Mutating a nanobody against a bacterial HIT domain-containing protein

The target was a bacterial HIT domain-containing protein: MNNCMICERIEWIKAGKNPYFVRELNTGYVVIGDHQRIKGYTLFLCKEHATELHFLEPGFRMEFLREMSLVAEAVYNTFRPDKLNYELLGAGTGRHMHWHIFPRRTGDTPAGGPVWSLGAELFEEKYLPGKEELEDLKTQLNRELDKLLMQ

The starting nanobody, numbered sequentially rather than by an antibody scheme: EVQLVESGGGVVQPGRSLRLSCAASGFVGFIGTMHWVRQAPGKGLEWIGNIRIVGRTNYNPSLKSLVTISRDDSTNTLYLQMNSLRAEDTAIYYCAREMRHLLDESYVTISWGKGTLVTVSS

Predicted starting complex, target first:
């Protein structure tokens, strides 16, 4: 828990203070990514403070993967990319598992490379969504999540 | 552009209390983790403490009994209450905003105020 950025973001959700929060699922929290250089960038934050998939209890692990794929389907249906990139990355204060889901479009990076090839551009303040854009992203994604969860 | 404006500094007698303010504006999204830091004449920076977005505070153990950090969410104003002031508390007091990002946790945005001078003197 101490010095874990993901735990802190979940604490903000639980306190009602995380404006990026979309939906709580059984194994994780769906949030809109802070920067929207790749529009529709979404994360699925694991409820368990664990650094590796194989450290999760097997039943929870399978449900976590199932729910991640459901979130990815919602992202795909919402933002209609050419391809999703799924990334389970972590270092330093972000070792607690969190899936990055990037809805990619042809030409969204200079050489067609991964999102990270954009470097510092990813963090430019102009890509932080304003209040109206953020609420729109959350509403659209939550609508798709509602549909998928009713199946 | 993030702007942090400290106020409330000045000359104060030993044993008195003082409350500093830091008005934060120009940020998008979260206000972030807010810190108080001071620099006494001829010394390095000394971290006083912080307040996280959910209101949890952490303090430098050497100052814990003398200071209180609080925040008014409606005005985005950070406060530092200092009690039983001593000559060694003479310093420039800065507020700072720390924001970490889900995209890459190693990318930290830090913004600093200009500081406010507190002189504890008879």
């Amino acid at each position: 828990m101490n010095n874990c950025m993901i735990c802190e973001r979940i604490e903000w959700i639980k306190a009602g203070k995380n404006p990026y929060f979309v939906r709580e699922l059984n194994t994780g929290y769906v949030v809109i990514g802070d920067h929207q250089r790749i529009k529709g960038y979404t994360l699925f934050l694991c409820k368990e403070h664990a650094t590796e998939l194989h450290f999760l209890e097997p039943g929870f692990r399978m449900e976590f993967l199932r729910e991640m794929s459901l979130v990815a389907e919602a992202v795909y249906n919402t933002f209609r990319p050419d391809k999703l990139n799924y990334e389970l990355l972590g270092a330093g204060t972000g070792r607690h598992m969190h899936w990055h889901i990037f809805p990619r479009r042809t030409g969204d990076t200079p050489a067609g490379g991964p999102v990270w090839s954009l470097g510092a551009e990813l963090f430019e303040e102009k890509y932080l969504p304003g209040k109206e854009e953020l609420e729109d992203l959350k509403t659209q994604l939550n609508r798709e999540l509602d549909k998928l969860l009713m199946q | 552009e993030v702007q942090l404006v400290e106020s409330g500094g000045g000359v104060v007698q030993p044993g008195r209390s003082l409350r500093l303010s830091c008005a934060a504006s120009g940020f998008v999204g979260f206000i972030g983790t807010m810190h108080w830091v001071r620099q006494a004449p001829g010394k390095g920076l000394e971290w006083i403490g912080n307040i996280r977005i959910v209101g949890r505070t952490n303090y430098n153990p050497s100052l814990k009994s003398l200071v209180t950090i609080s925040r008014d969410d409606s005005t985005n104003t950070l406060y530092l209450q200092m009690n039983s002031l001593r000559a060694e508390d003479t310093a420039i007091y800065y507020c700072a905003r720390e924001m970490r990002h889900l995209l890459d946790e190693s990318y930290v945005t830090i913004s600093w105020g200009k500081g406010t001078l507190v002189t504890v003197s008879s």

Every structure and binding effect described here was predicted by computation, not measured.

1. I53W, in CDR2, lowered predicted affinity. The isoleucine had rested against target W12, and the tryptophan kept that contact while also reaching target R9. Elsewhere, binder V28 moved from target L128 to P19, binder V2 met target E125, and binder L102 lost its backbone hydrogen bond to target D34. The bulky ring may have fitted only by disturbing the other loops. The starting design remained the parent sequence.

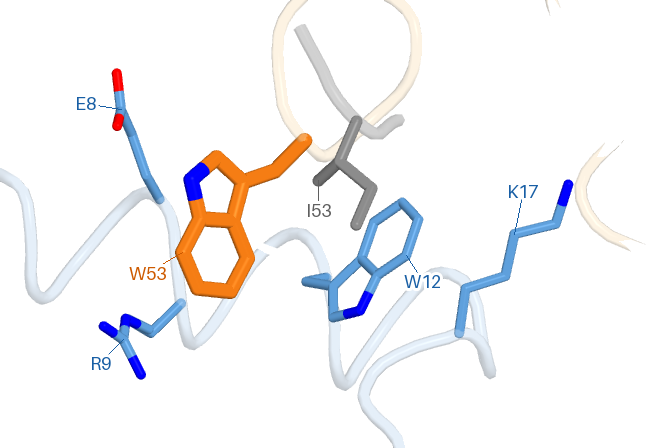
I53W, with the old side chain in gray, the new one in orange, and target E8, R9, W12 and K17 in blue. Each close-up shows one of several predicted models, with close polar atoms joined by dashes; the text goes by what most predictions agree on, which may be fewer bonds.

2. E105D, in CDR3, left predicted binding about the same and was not kept. The glutamate had hydrogen-bonded to the backbone of target A91 and touched G94. The shorter aspartate bonded instead to target T93 and the backbone of T93 and G94, and lay against M5 and G92, while binder F30 lost target N18 and P19. This glycine-rich target loop seemed to offer partners for either acid.

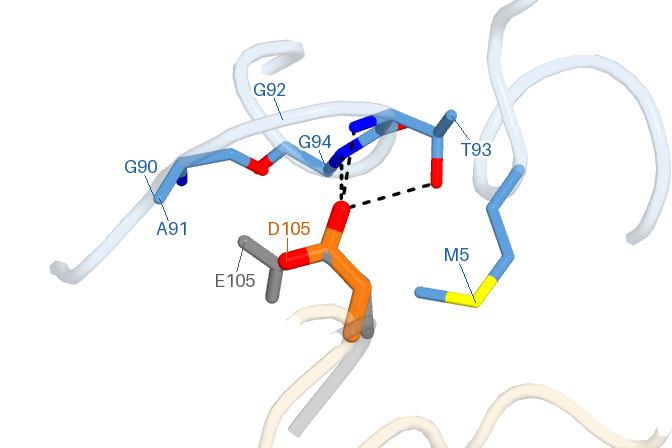
E105D beside target M5 and the loop from G90 to G94.

3. The CDR2 mutation V54K was computed to be unfavorable and was dropped. Valine had contacted target E11 and W12, whereas lysine touched only E11 and formed no salt bridge with it. The existing bridge from binder R56 to target E11 also disappeared. Adding a positive charge near an acid apparently did not repay the loss of that pair and of the nonpolar contact with the tryptophan.

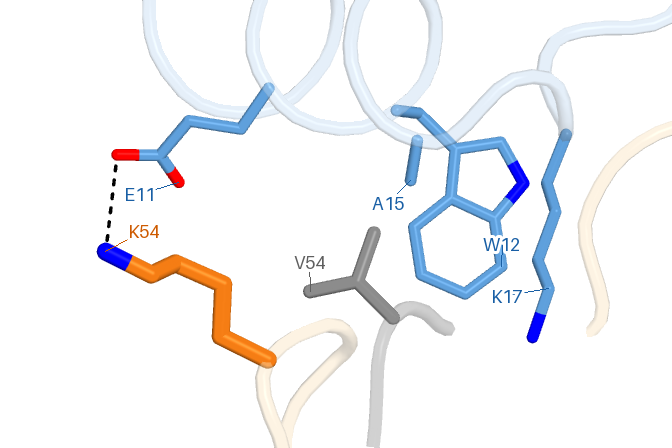
V54K with target E11, W12, A15 and K17.

4. V28I, in CDR1, had an essentially neutral predicted effect, so valine stayed. Both side chains leaned on target L128, and the extra carbon found no new partner. Nearby, binder F30 lost its contact with target N18.

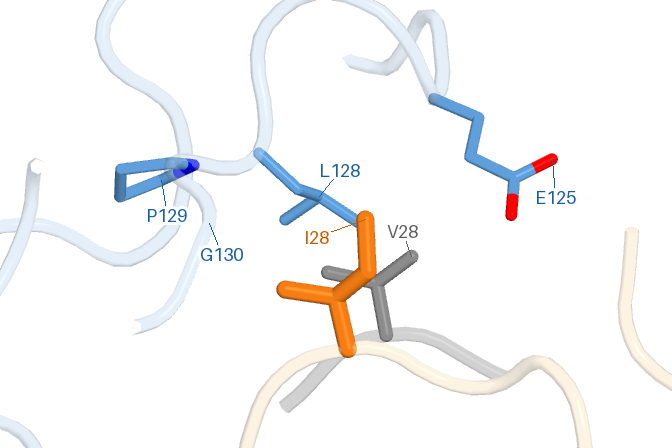
V28I near target E125, L128, P129 and G130.

5. The CDR3 mutant Y107G was level with the parent sequence by the score and was set aside. Tyrosine had lain against target F123, while glycine made no lasting contact with the target. Binder H101 gained a hydrogen bond to target D34. Either the aromatic contact was worth little or the new bond offset its loss.

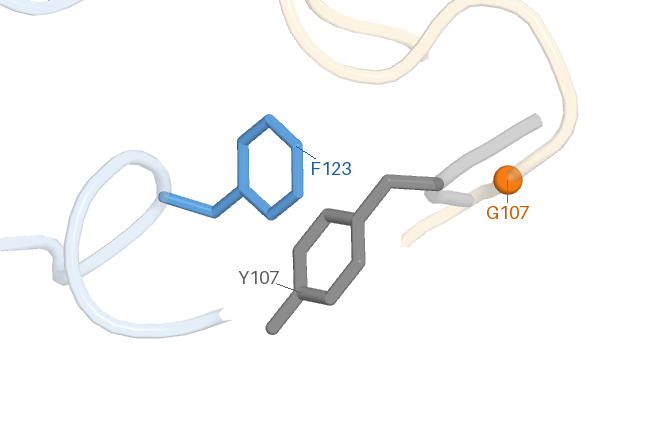
Y107G next to target F123.

6. With Y107R, predicted affinity again hardly moved, and the parent sequence was unchanged. Arginine took over the tyrosine's contact with target F123, as its long chain and flat charged group can do against an aromatic ring, but it gained nothing further.

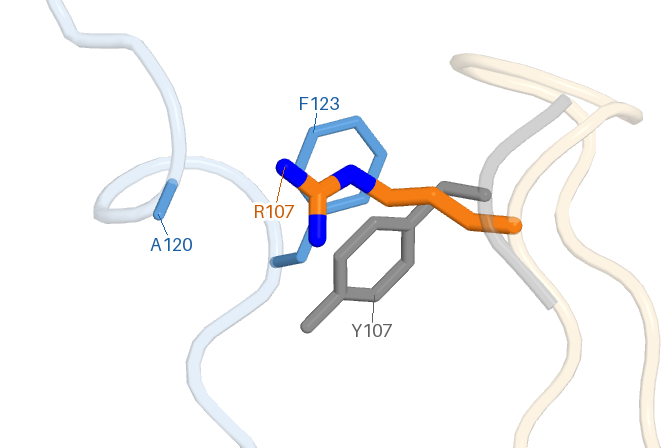
Y107R with target A120 and F123.

7. Y107V made predicted binding stronger, and this mutant became the parent sequence. Valine still touched target F123. Binder I53 gained a contact with target E8, binder F30 lost target N18 and P19, and framework R71 no longer sat close to the like charge of target K17. Since glycine and arginine had only matched tyrosine, a compact, branched side chain may have supported the loop better. The contacts alone did not explain the gain, as the same charge repulsion had also vanished in E105D without benefit.

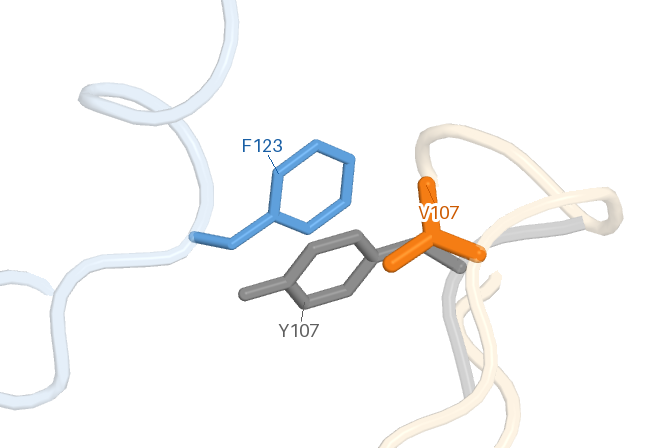
Y107V against target F123.

8. L102P, in CDR3, was computed to be about neutral and was not carried forward. Leucine had nestled among target M5, R9, D34 and L43, but proline touched F123 instead, with the nanobody in a shifted position. Binder V2 picked up target E125, binder V28 moved from target L128 to P19, and binder F30 left target R9 and W12. The new arrangement may have compensated for losing a well-surrounded leucine.

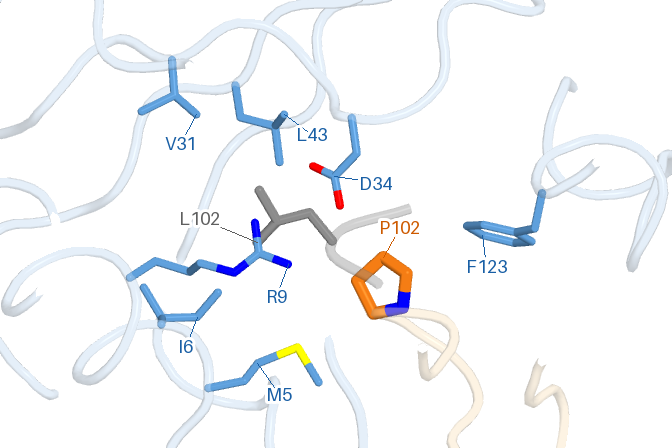
L102P among target M5, R9, D34, L43 and F123.

9. E105H made no real difference to predicted affinity, so glutamate was retained. Histidine gave up the hydrogen bond to the backbone of target A91, stayed against G94 and added M5. Binder E1 and V2 formed backbone hydrogen bonds to target E125, while binder F30 lost target R9 and W12. Together with E105D, this suggested that position 105 required neither a particular hydrogen bond nor a negative charge.

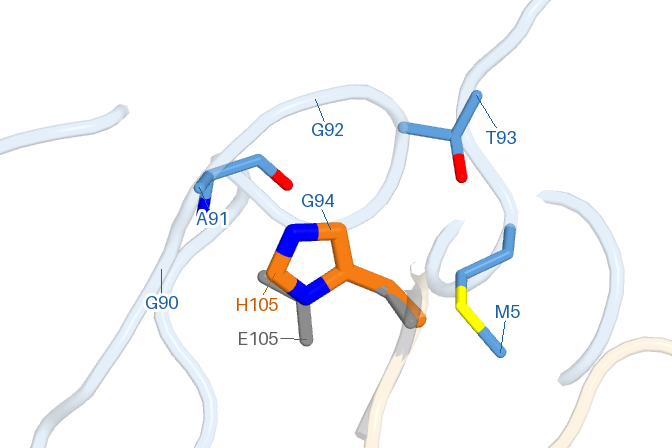
E105H alongside target M5 and residues G90 to G94.

10. The predicted effect of F27Y, in CDR1, was negligible, and the parent sequence stood. Phenylalanine had only grazed target E125, whereas tyrosine lay against P19, G130, K131 and L134. Binder I31 gained target W12 and P19, but binder F30 lost target R9, W12 and Y20. CDR1 appeared to have traded one set of contacts for another of similar value.

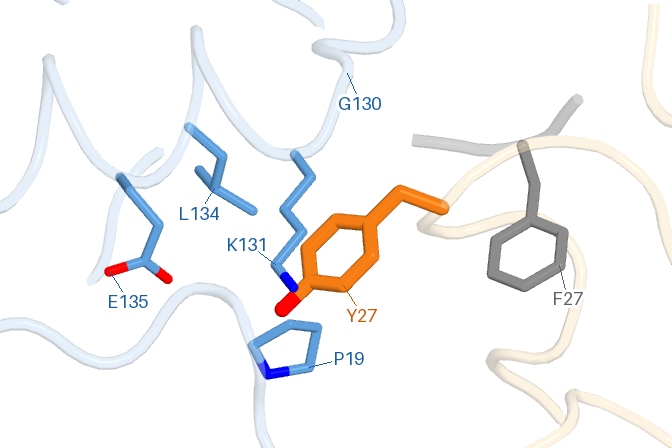
F27Y, with the old binder overlaid on the new pose, near target P19, G130, K131 and L134.

11. Predicted affinity rose with D104Y, in CDR3, which joined Y107V in the parent sequence. Aspartate had touched only target F123. Tyrosine hydrogen-bonded to target E87 and packed against E87, L89 and W116. That mixed patch plausibly suited a ring that could cover nonpolar surface while offering a hydroxyl to the acid. The nanobody also shifted, bringing binder I31 onto target W12 and P19 and binder V28 from target L128 to P19, while binder F30 left target R9 and W12. Some of the gain may therefore have come from repositioning.

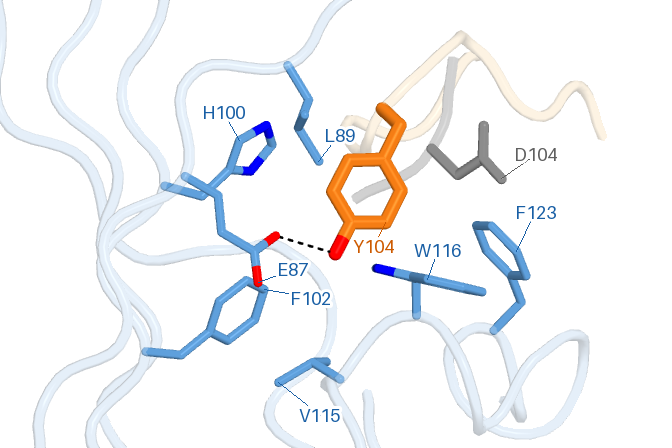
D104Y with target E87, L89, F102, V115, W116 and F123.

12. I53V was superior by the score and was added to the parent sequence. Like isoleucine, valine contacted target W12 and K17 and made a backbone hydrogen bond to K17. Binder V28 gained target L134, while binder I31, V54 and R100 lost their respective links to target Y20, A15 and N3. The unchanged local contacts offered no clear cause, but given the result for tryptophan, a smaller side chain may have let CDR2 settle more comfortably.

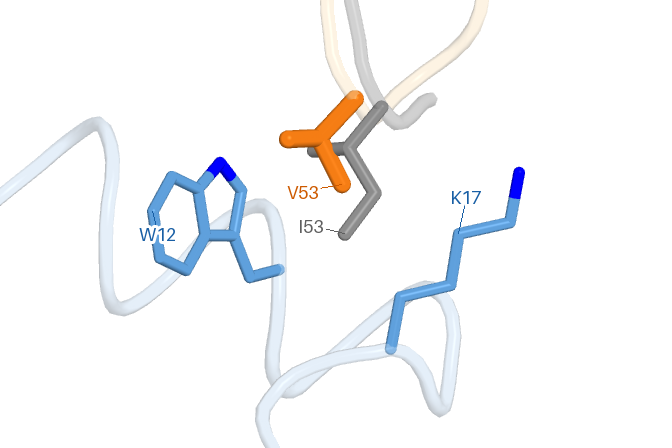
I53V beside target W12 and K17.

13. R100H, in CDR3, neither strengthened nor weakened predicted binding appreciably, and arginine stayed. Histidine preserved the backbone hydrogen bond to target R9 but lost the salt bridge with E8 and the contact with M5. Binder Y104 let go of target E87 and F102, while new backbone hydrogen bonds joined binder L103 to target H98 and binder Y104 to target A91. These gains along the loop may have balanced the losses.

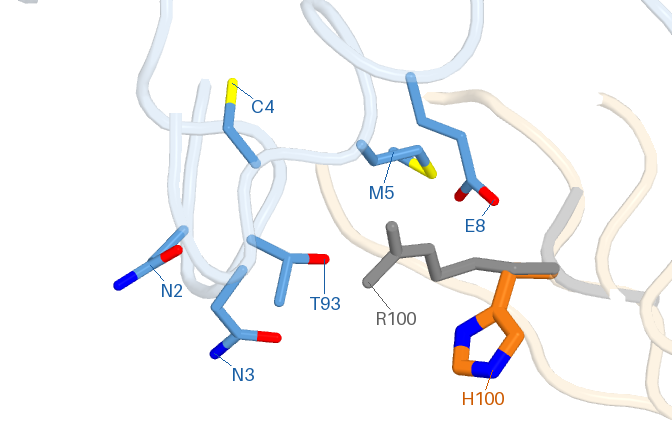
R100H near target N3, M5, E8 and T93.

14. R56G, in CDR2, roughly tied with the parent sequence by the score and was not adopted. Glycine removed the salt bridge to target E11 and made no steady contact in its place. That pair apparently contributed little, as is common when water competes for the charges. By inference, the trouble with V54K lay more in losing target W12, or in the lysine itself, than in breaking this bridge.

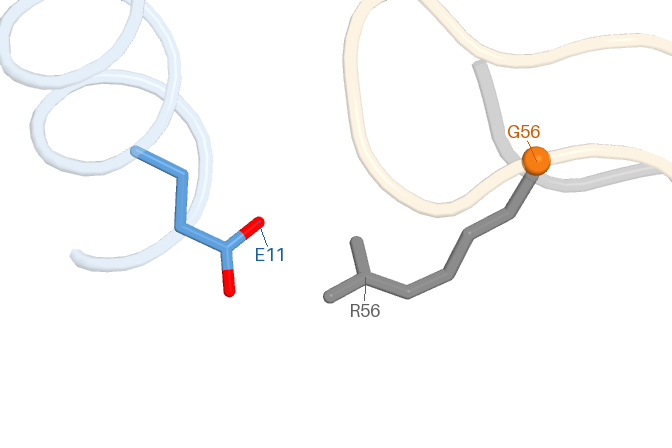
R56G opposite target E11.

15. V54Y had a strongly negative predicted effect and was discarded. Valine had fitted against target E11 and W12, but the tyrosine mutant could not be placed reliably on the target, leaving no new contacts to interpret. As lysine had also been unfavorable, the likeliest reading was that this spot against the target helix suited a short, nonpolar side chain.

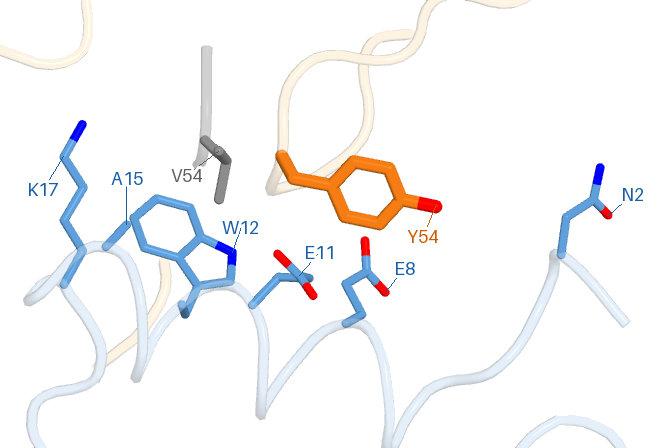
V54Y with target E8, E11, W12, A15 and K17.

The best design was I53V+D104Y+Y107V, with a confidently modelled interface and far stronger predicted binding than the start: EVQLVESGGGVVQPGRSLRLSCAASGFVGFIGTMHWVRQAPGKGLEWIGNIRVVGRTNYNPSLKSLVTISRDDSTNTLYLQMNSLRAEDTAIYYCAREMRHLLYESVVTISWGKGTLVTVSS

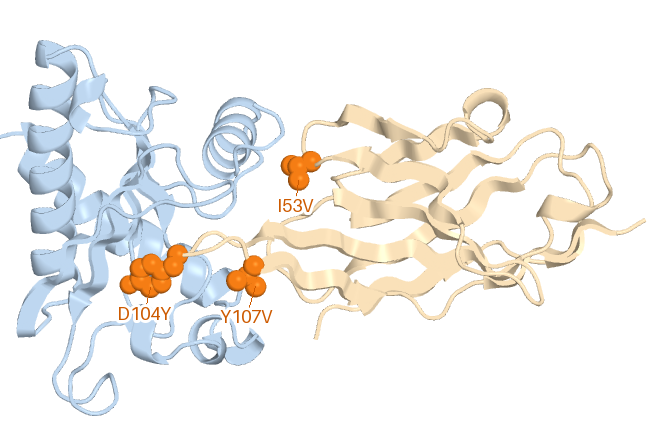
The final complex, with the target in pale blue, the binder in pale orange, and the side chains of I53V+D104Y+Y107V as orange spheres.

Against this target, the predictions favored a largely hydrophobic CDR3 with a few well-placed polar groups. At binder position 104 they preferred tyrosine to aspartate: in the final model it bonded to target E87 and lay among L89, F102, V115, W116 and L122. At 107, valine against target F123 did better than tyrosine, arginine or glycine. Binder L103 covered target Y41, L122 and F123, and binder H101 and L102 hydrogen-bonded to target D34, although 101 and 103 were never varied and 102 accepted proline with a shift in pose.

The other main patch surrounded target W12, which was contacted by binder I31, V53, V54 and M99. Here the predictions favored small, branched, nonpolar side chains, with valine the best of those tried at both 53 and 54. The things to avoid were a large aromatic ring at either position and lysine at 54.

Binder positions 27, 28, 56, 100 and 105 tolerated the mutations tried without improving. Extra contacts there brought no predicted gain, and the salt bridges from binder R56 and R100 could each be given up, so the predictions appeared to favor side-chain fit at the two aromatic patches over those charge pairs.